# An antibody Fv against a DUF6471 protein, position by position

The starting design was an antibody Fv set against the helices and adjoining loops of a DUF6471 domain-containing protein from Pseudomonadota. All structures and binding changes here were computed, not measured.

Target: MGTMDWNKLASGMLKAELKRRNISYEQLVTLLNTIDVHETHASILNKMSRGAFQFAFFLQCAAAIGMTNLRLDDLAPTTPDAKSR

Starting design: VH: EVQLQESGPSLVKPSQTLSLTCSVTGDSVTSGIWSWIRKFPGNKLEYMGYIDKSGNTYYHPSLKSRISITRDTSKNQYYLQLNSVTTEDTATYYCASVKPYVWGAGTTVTVSS VL: DIVLTQSPATLSVTPGDSVSLSCRASQSVIVLFHWYQQKSHESPRLLIKYISTLASGIPSRFSGSGSGTDFTLSINSVETEDFGMYFCQQGNGFQITFGGGTKLEIK

The two are predicted to dock like this:
């Protein structure tokens, strides 16, 4: 079972960008509100835990935090015995 | 419909604390995102920070050690406190709502001995 | 840390002229890009939000365009009430920066 967990990858990418910028989930809620995206802290926690959010939500977060590029070449390769690092 | 008015001293001595008040009418200070912005001599604008509807704050990193933004919901006001000022803090200070951006008239504060 | 550079610093025109004001960003800006007007002794006023959306109550002679790093505010047929300072903004949160401004003045 070396299957990639795409949901964990999706949430992990957002979490990494937030951590790089030192943005808390509470601050993300506020920033999203400035672009008329009304999220709650609980909804953000759930989305980050499940990783099953729409790509539009990813783009809203990217705009709100000033993210201008995404490095897809950092995606983890799939292997039969891939392990978390 | 939303109106903002700054008030406070026009002169503050170096090393003292600058304290400004923003009085909000036409909306509740608990229902929006409320900011402080300043304009230096020479027209450079600097975003200082905000307080949101839950009372959470954001501060510009260059000010984080000396800035505080608070509110009083019973008076429908929010406040700027900037500690340990120098002549470089001389500016016109504006309160502003974040969305849509409605600005107060501004208050000029001079830091001089 | 995104620097906005406005040009020209001063633009002298006659009422009725059409003009364009430039704002260039040091990094790409996606959508959070706004224009303000500030007349003497007045508070700043939002003109254009999200690059090209006219703010409420702003005359249609104002328009905004651009993408990436290059943004333009256009005024079609300048009126006497349009003279004053214009500045751009990027961001709505912890990374908000402003341009240095363009003064629009009568020739």
């Amino acid at each position: 079972m070396g299957t990639m967990d795409w949901n964990k990858l999706a949430s992990g990418m957002l979490k990494a960008e937030l951590k790089r910028r030192n943005i808390s989930y509470e601050q993300l809620v506020t920033l999203l509100n400035t672009i008329d995206v009304h999220e709650t802290h609980a909804s953000i926690l759930n989305k980050m835990s499940r990783g099953a959010f729409q790509f539009a939500f990813f783009l809203q977060c990217a705009a709100a935090i000033g993210m201008t590029n995404l490095r897809l070449d950092d995606l983890a390769p799939t292997t039969p015995d891939a392990k978390s690092r | 419909e939303v109106q903002l008015q700054e008030s406070g001293p026009s002169l503050v001595k170096p090393s003292q604390t600058l304290s400004l008040t923003c009085s909000v009418t036409g909306d509740s200070v608990t229902s929006g995102i409320w900011s402080w912005i300043r304009k230096f001599p020479g027209n450079k604008l600097e975003y200082m920070g905000y307080i949101d509807k839950s009372g959470n704050t954001y501060y510009h990193p260059s000010l984080k050690s000396r800035i505080s933004i608070t509110r009083d919901t019973s008076k429908n006001q929010y406040y700027l406190q900037l500690n340990s000022v120098t002549t470089e803090d001389t500016a016109t200070y504006y309160c502003a709502s974040v969305k849509p951006y409605v600005w107060g008239a501004g208050t000029t504060v001079t830091v001089s001995s | 840390d995104i620097v906005l550079t406005q040009s020209p610093a001063t633009l002298s025109v006659t009422p009725g002229d059409s003009v364009s004001l430039s704002c260039r960003a040091s990094q790409s800006v996606i959508v959070l890009f706004h224009w303000y007007q500030q007349k003497s002794h007045e508070s700043p006023r939002l003109l254009i939000k999200y690059i090209s959306t006219l703010a409420s109550g702003i005359p249609s002679r104002f328009s905004g365009s651009g993408s990436g790093t290059d943004f333009t505010l256009s005024i079609n047929s300048v009126e006497t009430e349009d003279f004053g300072m214009y500045f751009c903004q990027q961001g709505n949160g912890f990374q908000i920066t402003f341009g240095g401004g363009t003064k629009l003045e009568i020739k």

Numbering is sequential along each chain and follows no antibody scheme. The heavy chain covered target residues E26 to D36. Heavy I33, Y50 and D52 gathered around target T30, heavy N56 hydrogen-bonded to target E26, heavy V98 rested on target T34, and heavy K99 formed a salt bridge with target D36. Light S28 and I30 lay against target T68, light L32 against target I35, and light F94 against target I23 and L31.

## CDR-H3, CDR-L1 and CDR-H1

The first variant, heavy K99→G with light I30→T, was classed by the prediction as affinity-enhancing. Glycine gave up the salt bridge and only grazed target T34. Light T30 traded isoleucine's contact with target T68 for contacts with target A63 and G66, including a hydrogen bond to the A63 backbone. Threonine's hydroxyl allows a bond that isoleucine's side chain cannot make, which may have offset the lost charge pair, although neither mutation was tested alone. Both entered the parent sequence, the best design so far and the base for further variants.

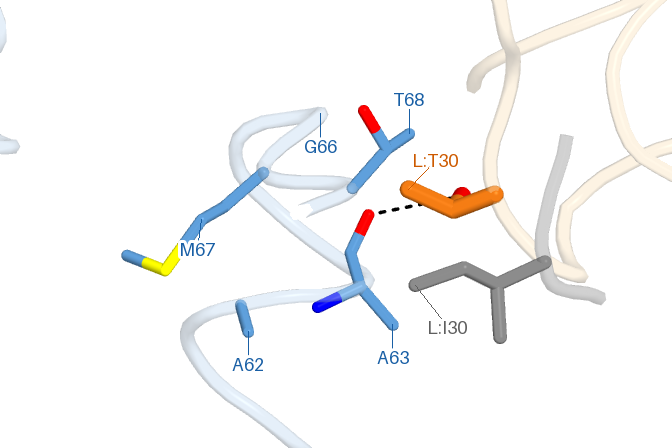
Light I30→T, with the old side chain gray, the new one orange, and target residues including A63, G66 and T68 blue. The close-ups each come from a single predicted structure, whose polar contacts are dashed; a bond that most other predictions lack is treated as absent in the text.

According to the prediction, heavy I33→R made the binder far worse at holding the target. This CDR-H1 isoleucine had rested against target T30 and N33, and with arginine the complex could not be modelled reliably. A long, charged side chain probably fitted poorly against that uncharged stretch of helix.

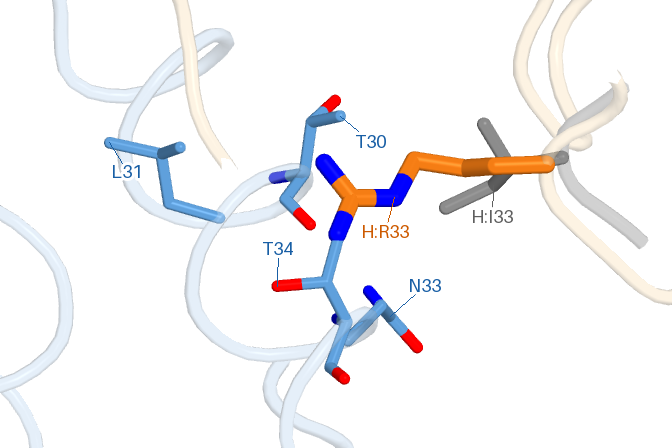
Heavy I33→R overlaid on the parent's pose, near target T30, N33 and T34.

Light T30→I with light L32→I weakened predicted binding. Restoring isoleucine at light 30 exchanged the backbone hydrogen bond and the contacts with target A63 and G66 for the old T68 contact. Light I32 kept target I35 but lost A63, so both CDR-L1 positions had let go of that alanine. Heavy D52 also came close to the similarly charged target E26, a possible further cost. Neither mutation was kept.

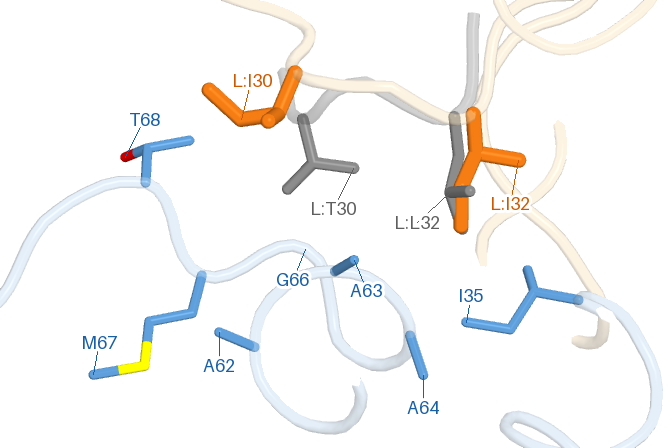
Light T30→I and L32→I beside target I35, A63, G66 and T68.

Heavy I33→K was classed as strongly affinity-reducing in the prediction. Where isoleucine had met target T30 and N33, lysine left no dependable binding geometry to inspect. Together with the arginine result, this suggested that the site disfavored long, positive side chains.

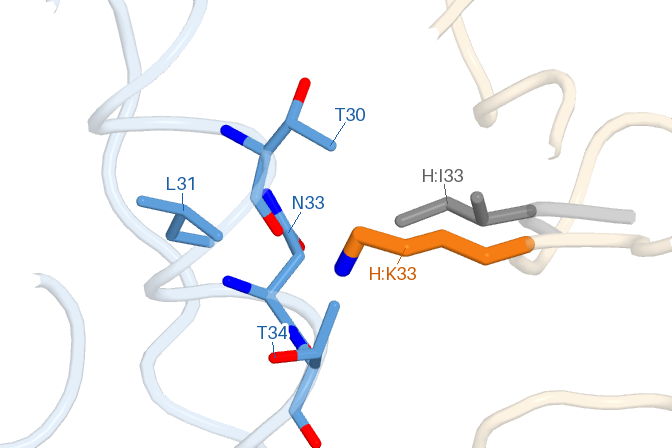
Heavy I33→K overlaid on the parent's pose, near target T30, N33 and T34.

## CDR-L3 and the loops around target T30 to I35

According to the prediction, light N92→R left the binder with a much poorer hold. The asparagine had sat against target T34, hydrogen-bonding to its side chain and backbone. The variant could not be placed with confidence, so it is only an inference that arginine was too long or too charged to replace that compact amide.

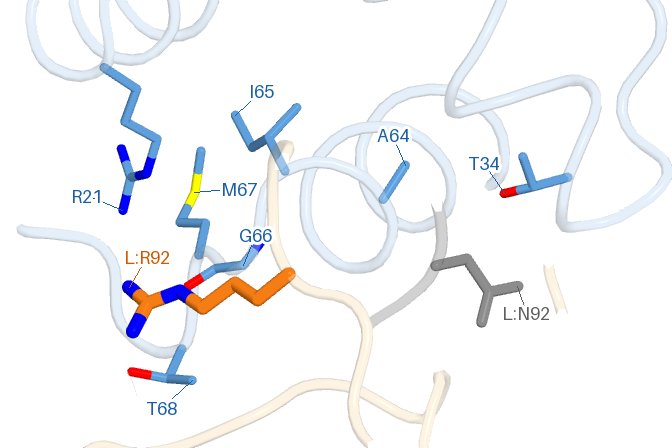
Light N92→R overlaid on the parent's pose, with target R21, T34 and A64 to T68.

Heavy D52→S with light V29→S greatly weakened modelled binding. In the parent, heavy D52 had only brushed target T30, as light V29 had target T68, yet the variant gave no trustworthy complex. Such faint contacts did not explain so large a loss.

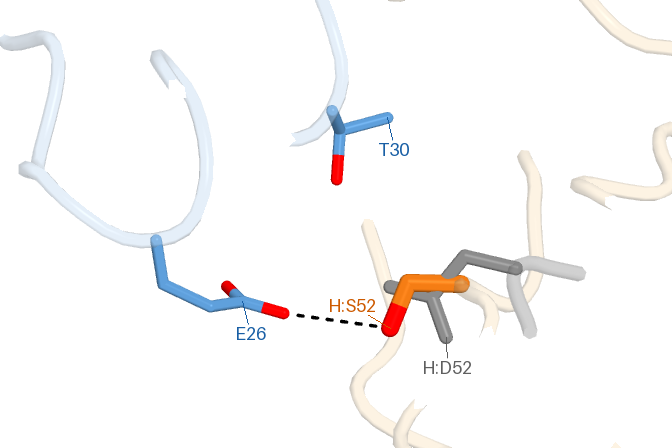
Heavy D52→S beside target E26 and T30.

The computed classification for heavy I33→P with light V31→A was strongly affinity-reducing. The mutations replaced the isoleucine lying on target T30 and N33 and a valine that skimmed target A63, and the binding geometry became uncertain. Proline restricts the backbone and may have distorted CDR-H1, but the alanine could also have contributed.

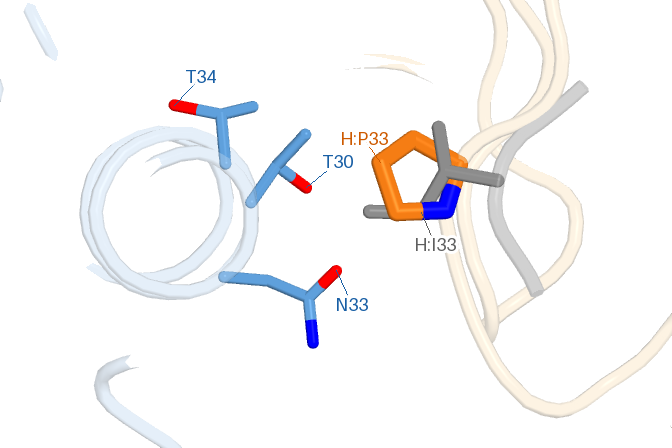
Heavy I33→P beside target T30, N33 and T34.

According to the prediction, light N92→D with light Q95→N made the binder worse at holding the target. The original amides had hydrogen-bonded to target T34 and the backbone of target I65, respectively, and no reliable pose emerged without them. Aspartate lacks asparagine's side-chain donor, and asparagine has less reach than glutamine, so either mutation could have upset those bonds.

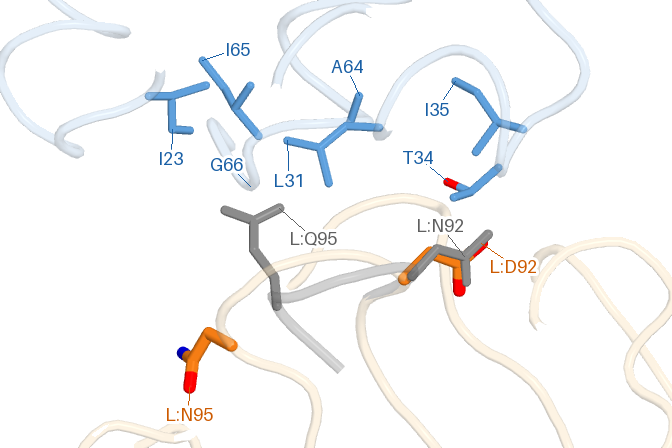
Light N92→D and Q95→N with target residues including L31, T34 and I65.

Heavy D52→T with light Y50→P sharply weakened predicted binding. Heavy D52 had made only glancing contact with target T30, and light Y50 with target I35. The variant's placement was too uncertain to interpret, though proline may have altered the shape of CDR-L2.

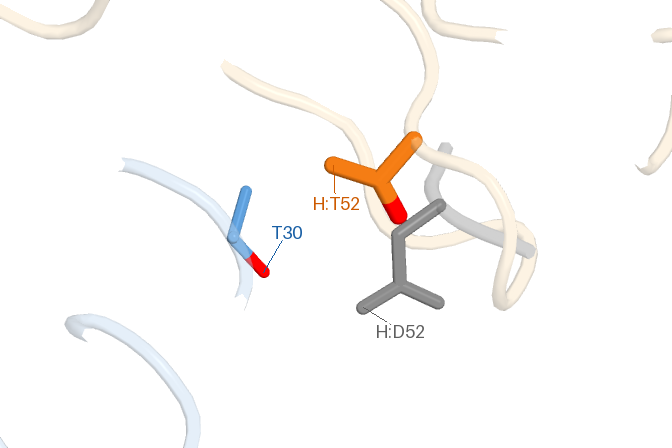
Heavy D52→T beside target T30.

Light L32→V was classed as about affinity-neutral in the prediction. Valine reached target I35 and A63 just as leucine had, suggesting that this nonpolar patch accepted aliphatic side chains of different sizes. Nearby, light N92 switched its backbone partner from target T34 to target L31. The parent sequence still carried only heavy K99→G and light I30→T.

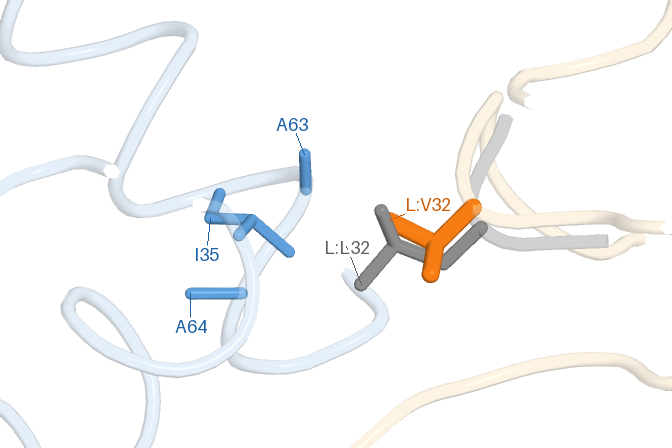
Light L32→V beside target I35, A63 and A64.

According to the prediction, light G91→Q made the binder better at holding the target. Glycine had made no lasting contact, whereas glutamine hydrogen-bonded to target T34, and light N92 lost its contacts with that residue. Heavy I33 and Y50 also closed onto target T34, and heavy D52 onto target T30. Glutamine's long, neutral amide may have offered the threonine a better-placed partner while letting the heavy chain sit more snugly. The mutation joined the parent sequence.

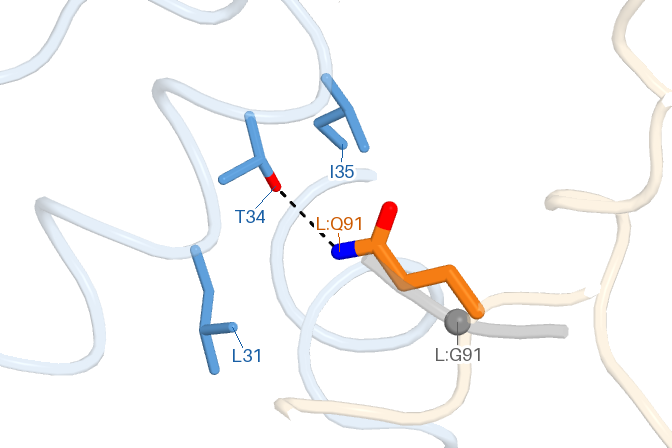
Light G91→Q beside target L31, T34 and I35.

Light G93→D with light F94→Y greatly weakened computed binding. The contacts hardly changed and did not account for this. Aspartate kept glycine's faint contacts with target L31 and A64 to G66 and added a graze of I23, while tyrosine covered target Q27 and L31 as phenylalanine had. Placing a carboxylate or hydroxyl in largely nonpolar surroundings may have been costly, as may losing glycine's backbone freedom.

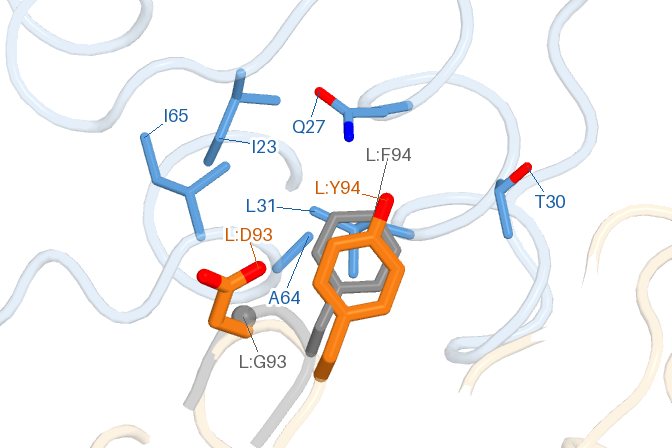
Light G93→D and F94→Y with target I23, Q27, L31, A64 and I65.

## Heavy-chain loops and the target I35 patch

The prediction classed heavy N56→G with light V29→L as roughly affinity-neutral. Glycine dropped the hydrogen bond to target E26, and leucine, like valine, only skimmed target T68. Heavy Y50 also came off target T34. The E26 bond thus appeared dispensable, unless leucine compensated for it. The parent sequence was unchanged.

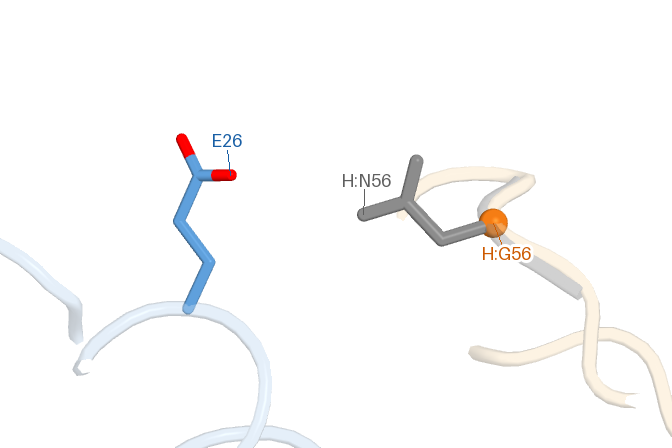
Heavy N56→G beside target E26.

According to the prediction, heavy I33→T with heavy G99→H made the binder no better or worse to any clear degree. Threonine loosened isoleucine's contacts with target N33 and T34. Histidine lay against target D36 and hydrogen-bonded to it, where glycine had hardly reached, and heavy K53 gained contact with target H38. A loss in CDR-H1 may have cancelled a gain in CDR-H3, or both effects may have been small. Neither mutation was carried forward.

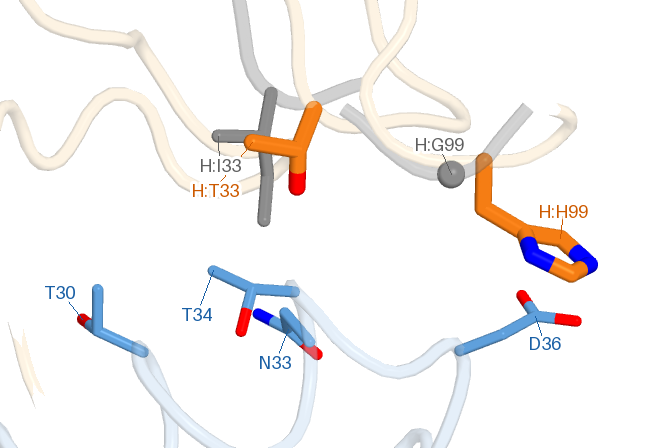
Heavy I33→T and G99→H beside target T30, N33, T34 and D36.

Heavy Y101→R with light L32→I strengthened predicted binding. The tyrosine had grazed target T34, and arginine found no stable partner on the target. Light I32 kept leucine's contacts with target I35 and A63, while light Y50 settled onto target I35 and heavy Y50 left target T34. Tighter nonpolar packing around target I35 was a plausible cause, but neither mutation could be credited alone. Light L32→I had earlier been part of a weaker variant in the predictions, so context may have mattered. Both mutations entered the parent sequence.

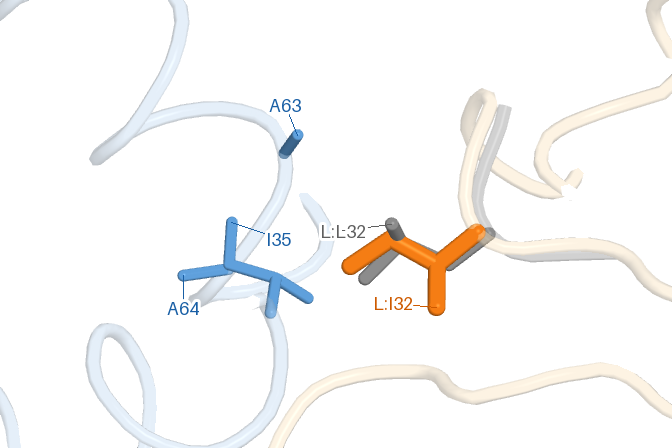
Light L32→I beside target I35, A63 and A64.

## The CDR-L3 tip and target L31

The computed classification for light I32→L with light G93→Y was strongly affinity-reducing. Leucine retained target I35 and A63, and tyrosine pressed against target I23 and L31 in place of glycine's faint contacts. Heavy Y50 regained target T34, but light S28 lost target T68 and light Y50 lost target I35. Both variants that replaced light G93 fared badly, hinting that its small size or flexibility mattered, although each carried another mutation.

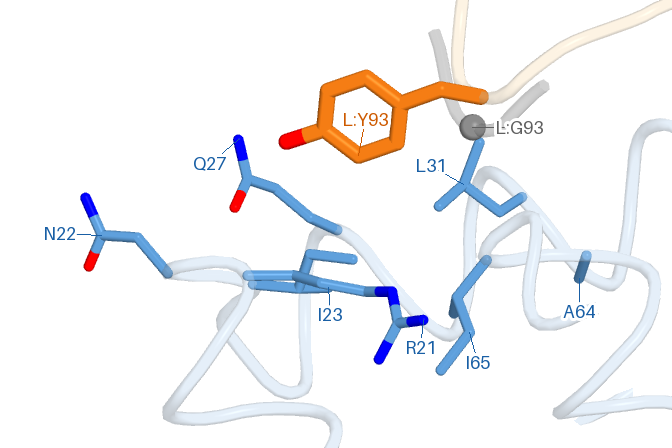
Light G93→Y with target residues including I23, L31, A64 and I65.

According to the prediction, light F94→T made the binder far worse at holding the target. The phenyl ring had spanned target Q27 and L31, whereas threonine scarcely reached L31, and light Y50 again lost target I35. As a single mutation, this tied the loss to light 94, where a small polar side chain probably could not replace the broad hydrophobic surface. It was not kept.

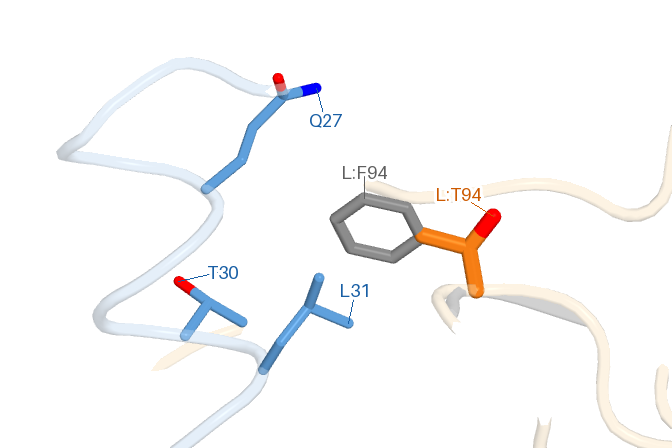
Light F94→T beside target Q27, T30 and L31.

## The interface as a whole

The best design carried heavy K99→G and Y101→R with light I30→T, L32→I and G91→Q. It was predicted to bind far better than the start, and its interface was modelled with confidence.

Final design: VH: EVQLQESGPSLVKPSQTLSLTCSVTGDSVTSGIWSWIRKFPGNKLEYMGYIDKSGNTYYHPSLKSRISITRDTSKNQYYLQLNSVTTEDTATYYCASVGPRVWGAGTTVTVSS VL: DIVLTQSPATLSVTPGDSVSLSCRASQSVTVIFHWYQQKSHESPRLLIKYISTLASGIPSRFSGSGSGTDFTLSINSVETEDFGMYFCQQQNGFQITFGGGTKLEIK

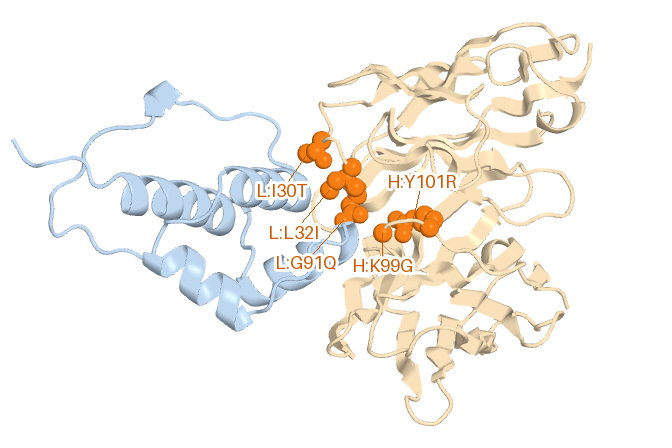
The final complex, with the target pale blue, the binder pale orange, and side chains that differ from the start as orange spheres.

On the light chain, the predictions favored glutamine at 91 to hydrogen-bond with target T34 and phenylalanine at 94 to cover target Q27 and L31, both supported by single mutations. They also favored an aliphatic residue at light 32 against target I35 and A63, with light Y50 lying on I35 and bonding to its backbone. Paired mutations pointed to a small polar threonine at light 30 against target A63 and G66, although its hydrogen bond was absent from the final model.

On the heavy chain, the predictions favored a compact, uncharged residue such as isoleucine at 33, beside target N33 and T34. Heavy Y50 and D52 met target T30, heavy K53 met target N33 and H38, and heavy V98 met target T34. The hydrogen bond to target E26 and the salt bridge to target D36 appeared optional.

The predictions disfavored long, positive side chains at heavy 33, arginine at light 92 and threonine at light 94. With less certainty, since those mutations came in pairs, they also argued against replacing light G93 or heavy D52, and against proline at heavy 33 or light 50.